# Side-chain replacements in a nanobody against a DUF433 protein

The target is a DUF433 domain-containing protein from the Terrabacteria group. Its site is largely helical, mixing charged and hydrophobic side chains, with loops contributing the rest.

Target sequence: MDAHPGIIFRPGPGGRRAGLPGGPDVWEVVRVLRDIEARDEAAIEKTAKLTGLAVYQARTAARYYQEFTNEVDAWIAEVDRQAEEAYPHRTAR

Starting binder, a 115-residue nanobody: EVQLVESGGGLVQTGDSLRLSCAASGSTGIIFRMAWFRQAPGKQRELVARVKLLGKADYADFAKVRFTISRDTAKQTVYLQMSSLRPEDTAVYYCAVDQSGRNYWGQGTQVTVSS

This is the structural model for those sequences.
Amino acid sequence: MDAHPGIIFRPGPGGRRAGLPGGPDVWEVVRVLRDIEARDEAAIEKTAKLTGLAVYQARTAARYYQEFTNEVDAWIAEVDRQAEEAYPHRTAR
Amino acid sequence: EVQLVESGGGLVQTGDSLRLSCAASGSTGIIFRMAWFRQAPGKQRELVARVKLLGKADYADFAKVRFTISRDTAKQTVYLQMSSLRPEDTAVYYCAVDQSGRNYWGQGTQVTVSS
């Protein structure tokens, strides 16, 4: 049942979305993590501080990302693409 | 659900400065990005500036020199400092946030710049 401790899966238009119980989706946390210059544990700690998560939650998201990098990156890319299309001067009618 | 309240608009004269504020409440997720847009009468809404959680800001060309965006993550508030205001800056200014891939919008605050 819990192949990924600390992760739940939510349905989404592009397939499953990994998430933290009672918290954000993994892609949301990784979006922040990827912008940080620090590496390894320092990046996880800074991510937790910026997102309001406990360090163990940020670490859980980071470990999921290491195993399913393409899945998470694809989700972030799609969210970023949709955000550009939703800009008012492009999509406001 | 995220609710946004803009403030700081008003009637000012050419050359004046004005500071807009937008407070977000009811957030249940990560607000990755906060932004200001504006819409003048008869025109489409356009980006003024946006700022990420880490503080990186991006500006429209017309805003690069005269406007500064900033955010206070602890207060979940975004600011727009506008300097050297011109009549063409007259518009309704809207706050927007990106939470969990969704865009939430405020009601807008009117800025009117007279000659």

Numbering is sequential along each chain and follows no antibody scheme. On the target, one helical stretch presents Trp27, Glu28, Arg31, Val32 and Asp35. The site also takes in Leu50, Thr51 and a region running from Val79 through Tyr87 into the tail.

All structures and binding effects here come from computation, with nothing measured in the laboratory. Each variant makes its replacements in the current lead, the best binder so far, beginning with the starting sequence.

## Lys56 to Thr and Gly101 to Ser

In your view, do Lys56 to Thr and Gly101 to Ser together push predicted affinity up or down?

Result: Down. In the current lead, Lys56 in CDR2 has no stable contact with the target, while Gly101 in CDR3 grazes target Trp27 and Val79. The variant cannot be placed reliably on the target, and neither replacement can be blamed individually. Both are dropped.

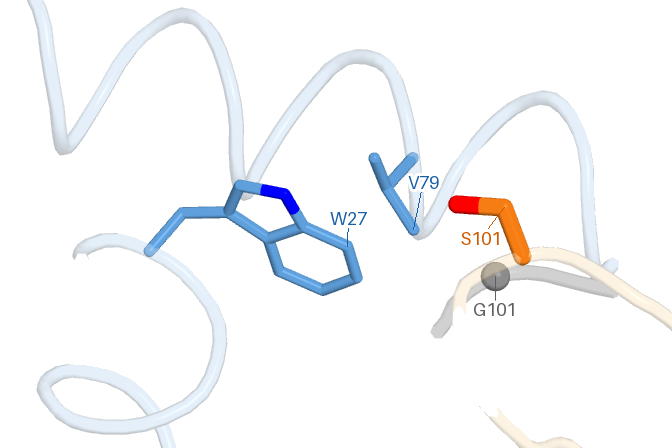
Gly101 to Ser near target Trp27 and Val79, with the old residue in gray, the new side chain in orange and target residues in blue. Dashes in these pictures mark polar contacts in a single prediction; the text counts only contacts that most of the models share.

## Ser100 to His

Is Ser100 to His harmful or helpful to modelled binding?

Result: Neither, apparently. Ser100 in CDR3 hydrogen-bonds to target Glu28, and histidine does the same. Both can donate a hydrogen bond to a carboxylate, which may explain the tie. The current lead keeps serine.

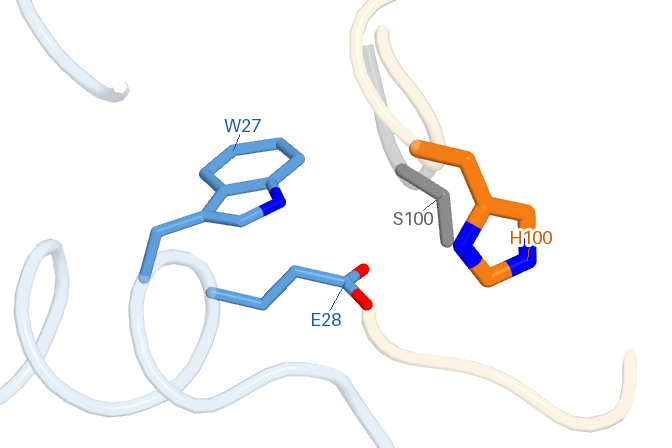
Ser100 to His beside target Trp27 and Glu28.

## Phe32 to Gln

How would Phe32 to Gln change the binder's engagement with the target?

Result: It is predicted to weaken engagement. Phe32 in CDR1 rests against target Arg31 and Val32, whereas the glutamine variant finds no well-defined binding position. A flexible polar side chain probably substitutes poorly for a flat ring against valine and the long arm of arginine. Phe32 stays.

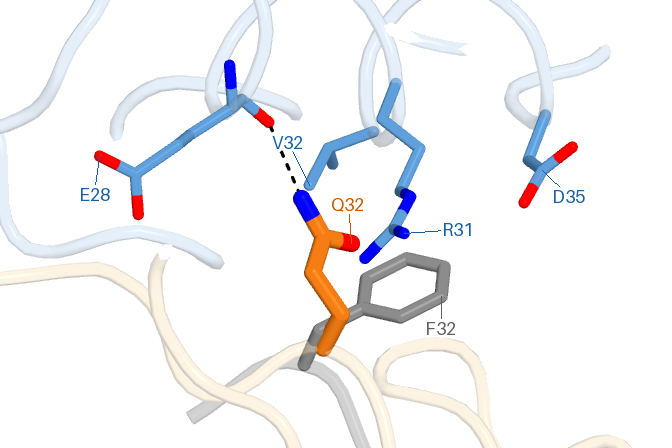
Phe32 to Gln with target Glu28, Arg31, Val32 and Asp35.

## Asp98 to Tyr

True or false: Asp98 to Tyr strengthens binding to the target.

Result: False; computed binding gets weaker. Asp98 in CDR3 forms a salt bridge with target Arg31. Tyrosine removes the negative charge and adds bulk, and either could be costly, though the new complex is too uncertain to show which. Asp98 stays.

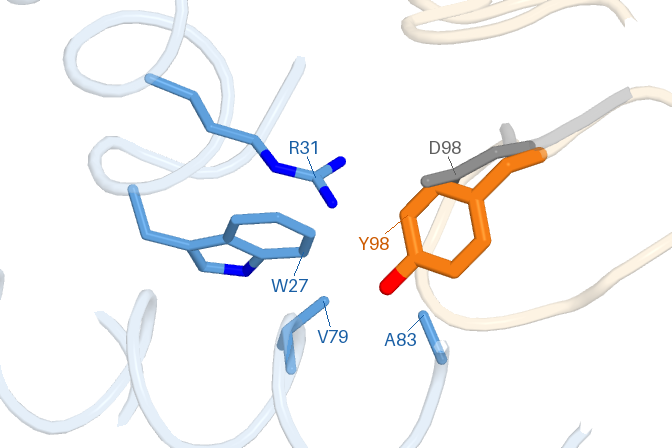
Asp98 to Tyr, overlaid on the current lead's pose, with target Trp27, Arg31, Val79 and Ala83.

## Arg50 to Met

Would you expect Arg50 to Met to move affinity up or down?

Result: Neither direction, the prediction suggests. Binder Arg50 in CDR2 makes a salt bridge with target Glu84, while methionine holds no lasting contact. Binder Arg45 also loses its packing against target Pro88. These contacts seem to contribute little on balance, perhaps because water competes well for such charged groups. The current lead is unchanged.

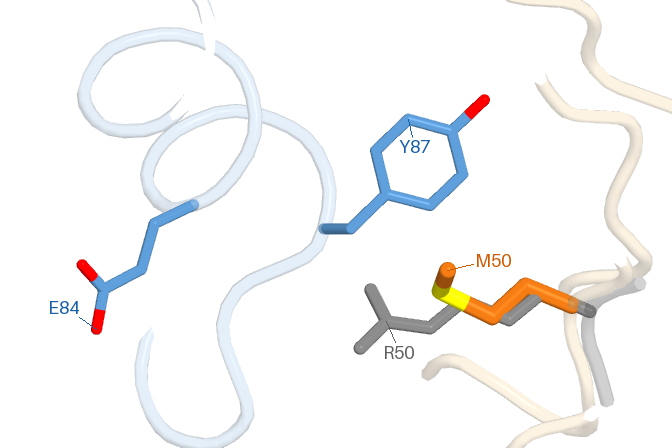
Arg50 to Met near target Glu84 and Tyr87.

## Asp98 to Gly and Ser100 to Thr

Is combining Asp98 to Gly with Ser100 to Thr harmful or helpful?

Result: Harmful to predicted binding, apparently. The original CDR3 pair supplies the salt bridge to target Arg31 and the hydrogen bond to target Glu28, and the variant has no dependable placement. Threonine keeps a hydroxyl, so the lost acid is the likelier culprit, but the effects cannot be separated. Neither replacement is kept.

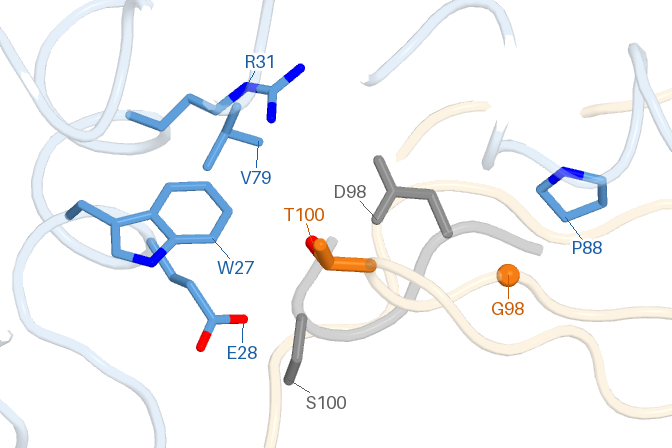
Asp98 to Gly and Ser100 to Thr with target Trp27, Glu28, Arg31, Val79 and Pro88.

## Phe32 to Leu

What would Phe32 to Leu do to engagement with the target?

Result: It weakens modelled engagement. The ring's packing against target Arg31 and Val32 gives way to an uncertain complex. Since both leucine and glutamine fall short, hydrophobicity alone seems insufficient, and aromatic shape or size probably matters. Phe32 remains.

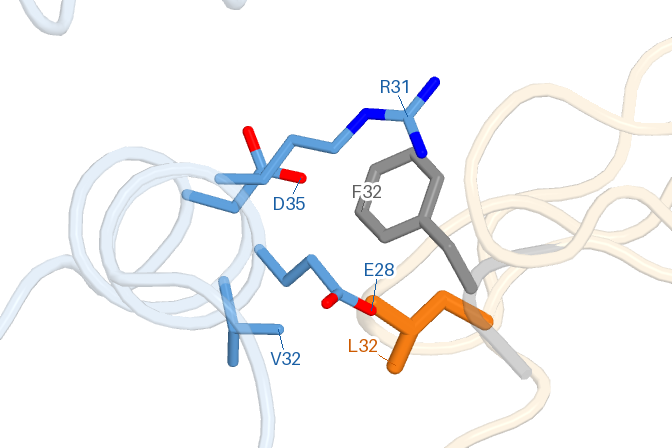
Phe32 to Leu, overlaid on the current lead's pose, with target Glu28, Arg31, Val32 and Asp35.

## Phe32 to Pro and Arg33 to Val

True or false: Phe32 to Pro with Arg33 to Val strengthens binding.

Result: False; binding is predicted to weaken. Binder Arg33 sits close to target Arg31, so valine would remove a possible repulsion between positive charges. Proline, however, gives up the aromatic packing and constrains the CDR1 backbone, which could outweigh any relief. No trustworthy arrangement emerges to check this, and both are discarded.

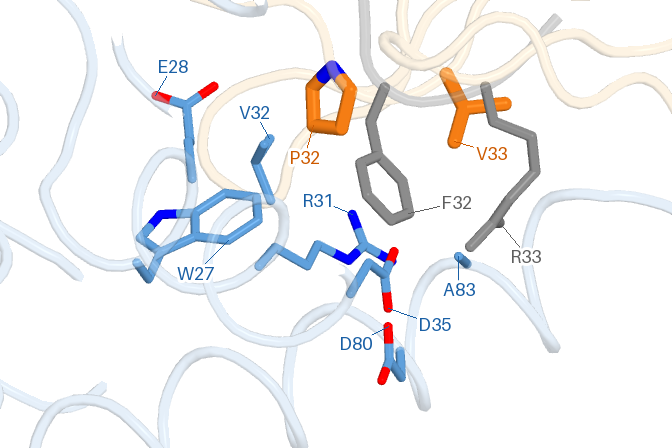
Phe32 to Pro and Arg33 to Val amid target residues including Arg31, Val32, Asp35 and Asp80.

## Lys56 to Glu

Which way do you think Lys56 to Glu shifts computed affinity?

Result: Down. Lys56 has no steady partner on the target and the variant's placement is unresolved, so contacts do not explain the loss. Longer-range repulsion from the site's acidic residues is one possibility, and both variants that remove this positive charge fare worse. Lys56 stays.

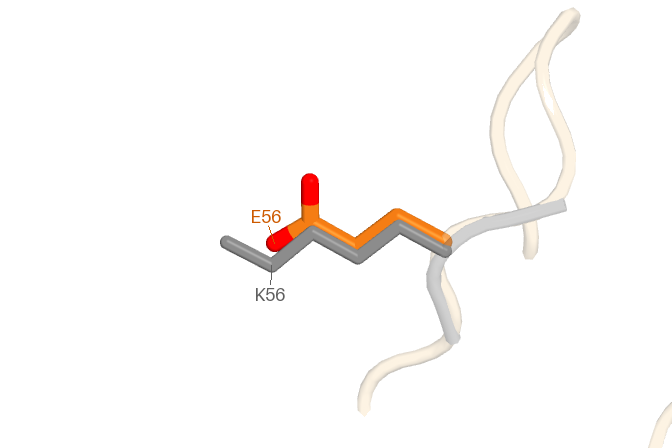
Lys56 to Glu, overlaid on the current lead's pose, with no target residue near enough to draw.

## Lys52 to His

Is Lys52 to His harmful or helpful?

Result: Harmful, according to the prediction. Lys52 in CDR2 forms a salt bridge with target Asp35, and with histidine the binder settles into no clear position. Histidine is shorter and mostly uncharged at neutral pH, so it probably cannot sustain that pairing. Lys52 is retained.

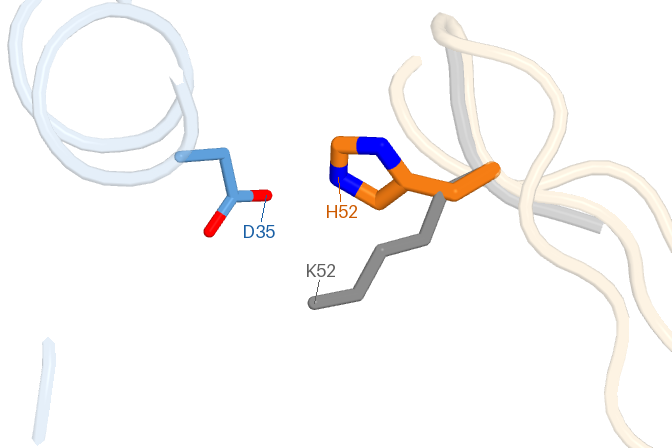
Lys52 to His, overlaid on the current lead's pose, beside target Asp35.

## Asn103 to Trp

How would Asn103 to Trp alter the binder's engagement?

Result: It strengthens predicted engagement. Asn103 in CDR3 only brushes target Ala86, whereas tryptophan lies against target Ala83 and Tyr87. The broad indole ring likely covers nonpolar surface that the small amide cannot reach. This variant becomes the current lead.

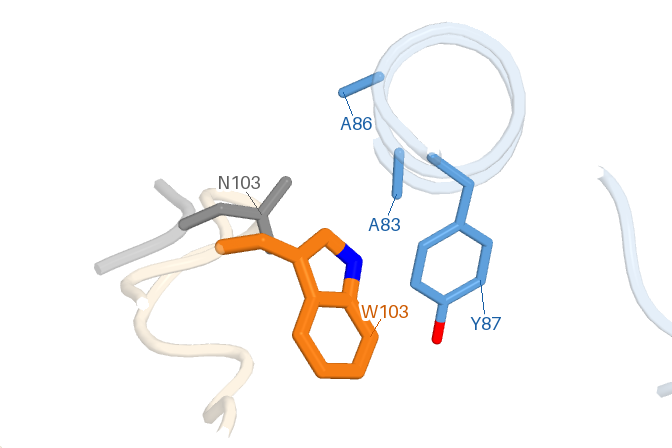
Asn103 to Trp with target Ala83, Ala86 and Tyr87.

## Phe32 to Tyr

True or false: Phe32 to Tyr strengthens binding to the target.

Result: True, modelled binding improves greatly. Tyrosine preserves the packing against target Arg31 and Val32, and it also contacts and hydrogen-bonds to target Asp35. Elsewhere, binder Arg50 gains a hydrogen bond to target Tyr87, while binder Leu54 loses its packing with target Leu50. The gain plausibly comes from keeping the ring while adding a donor within reach of a carboxylate. Tyr32 joins Trp103 in the current lead.

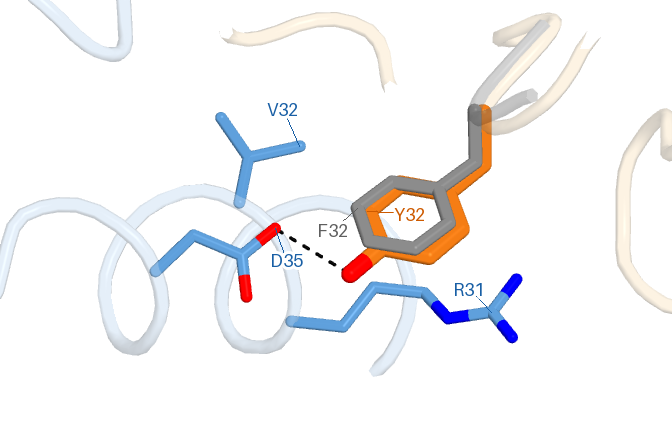
Phe32 to Tyr with target Arg31, Val32 and Asp35.

## Tyr32 to Arg and Lys52 to Arg

Would you say Tyr32 to Arg and Lys52 to Arg together raise or lower affinity?

Result: They lower predicted affinity sharply. Binder Tyr32 and Lys52 both engage target Asp35. Two arginines might seem to suit that acid, yet no reliable complex results. Losing the ring and placing a positive charge beside target Arg31 are plausible causes, although the change at position 52 may also contribute. Both are rejected.

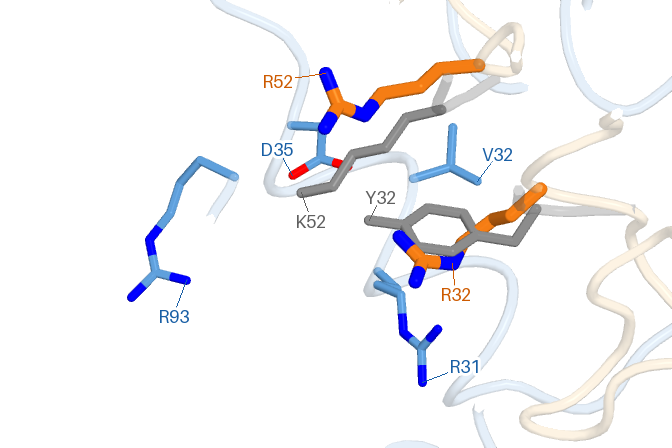
Tyr32 to Arg and Lys52 to Arg with target Arg31, Val32, Asp35 and Arg93.

## Ser100 to Tyr

Does Ser100 to Tyr help or harm computed binding?

Result: It harms it greatly, apparently. Serine's hydrogen bond to target Glu28 disappears, and tyrosine merely skims target Trp27 and Glu28. Binder Arg45 and Trp105 lose their packing against target Pro88, and binder Leu54 takes over from Leu53 against target Leu50. Since histidine is tolerated here, tyrosine may simply be too long to make the bond, shifting the wider interface. Ser100 stays.

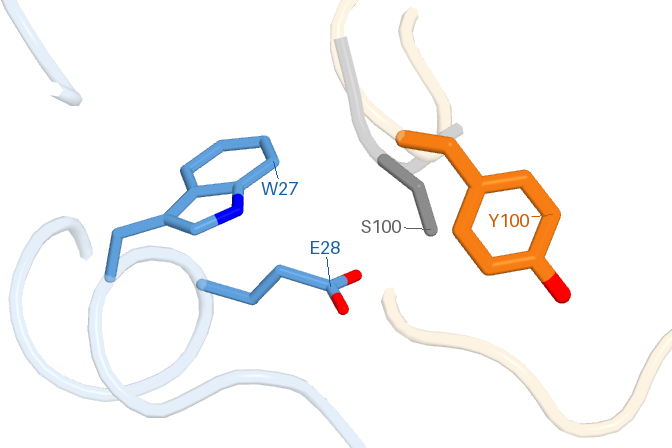
Ser100 to Tyr beside target Trp27 and Glu28.

## Arg33 to Leu and Asp98 to Glu

How would Arg33 to Leu together with Asp98 to Glu change engagement?

Result: Engagement is predicted to strengthen. Binder Leu33 makes no persistent contact, but it removes the positive charge near target Arg31. Binder Glu98 keeps the salt bridge to that same arginine, using a longer side chain. Reduced repulsion, better reach or both could be responsible, so neither replacement earns sole credit. Both enter the current lead.

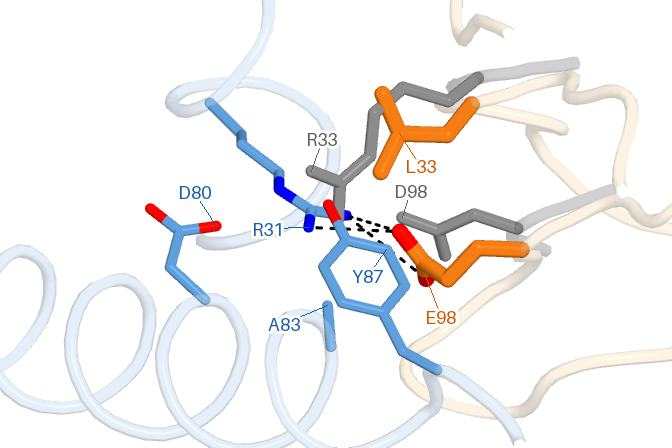
Arg33 to Leu and Asp98 to Glu with target Arg31, Asp80, Ala83 and Tyr87.

## Leu54 to Ala

True or false: Leu54 to Ala strengthens binding to the target.

Result: True, predicted binding improves. Leu54 in CDR2 presses against target Asp35 and Ile36, while alanine makes only glancing contact with those residues and target Leu50. The salt bridge between binder Arg50 and target Glu84 is also lost. The contacts do not explain the gain, though a smaller side chain might ease crowding around target Asp35. Ala54 is kept.

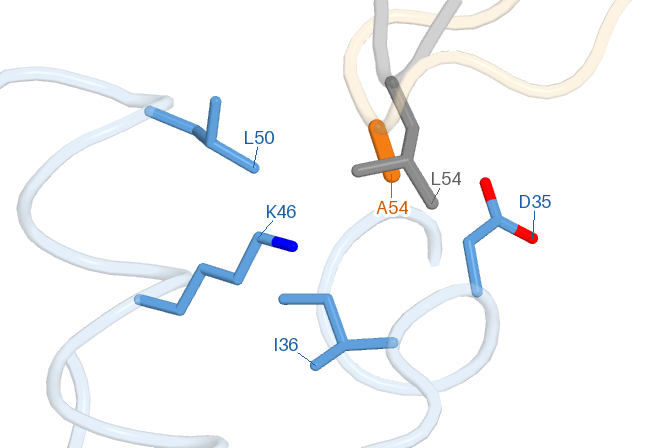
Leu54 to Ala with target Asp35, Ile36, Lys46 and Leu50.

## What this target wants from a binder

The best design overall carries Phe32 to Tyr, Arg33 to Leu, Leu54 to Ala, Asp98 to Glu and Asn103 to Trp. It is predicted to bind far better than the starting nanobody, with a confidently modelled interface.

Final sequence: EVQLVESGGGLVQTGDSLRLSCAASGSTGIIYLMAWFRQAPGKQRELVARVKLAGKADYADFAKVRFTISRDTAKQTVYLQMSSLRPEDTAVYYCAVEQSGRWYWGQGTQVTVSS

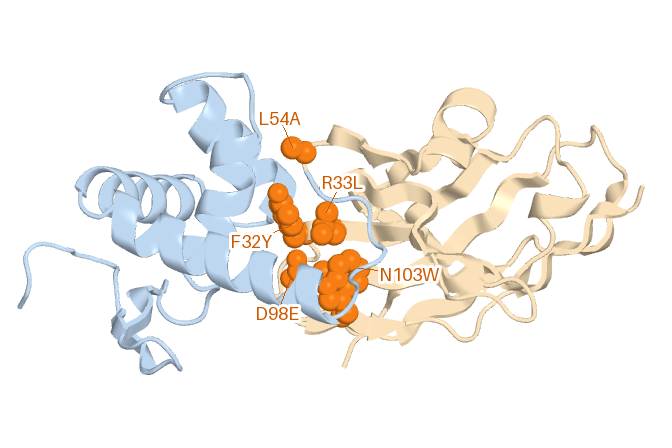
The whole final complex, with the target in pale blue, the binder in pale orange and the side chains that differ from the start as orange spheres.

The predictions favor a binder that complements the target helix bearing Glu28, Arg31 and Asp35. That means a compact hydrogen-bond donor at binder position 100, an acid at 98 and lysine at 52, facing those three residues respectively. At binder position 32 they favor an aromatic ring, especially tyrosine, which combines packing with a hydrogen bond.

Around this core, they favor tryptophan at 103 against target Tyr87, a small side chain at 54, and neutral leucine at 33, at least alongside Glu98. Binder Ile30 and Leu53 supply hydrophobic packing in both the starting and final models, although neither is varied. The salt bridge from binder Arg50 appears dispensable.

The predictions disfavor a nonaromatic residue at binder position 32, loss of the acid at 98, histidine at 52 and tyrosine at 100. They also disfavor glutamate at 56, even though the lysine there makes no steady contact with the target.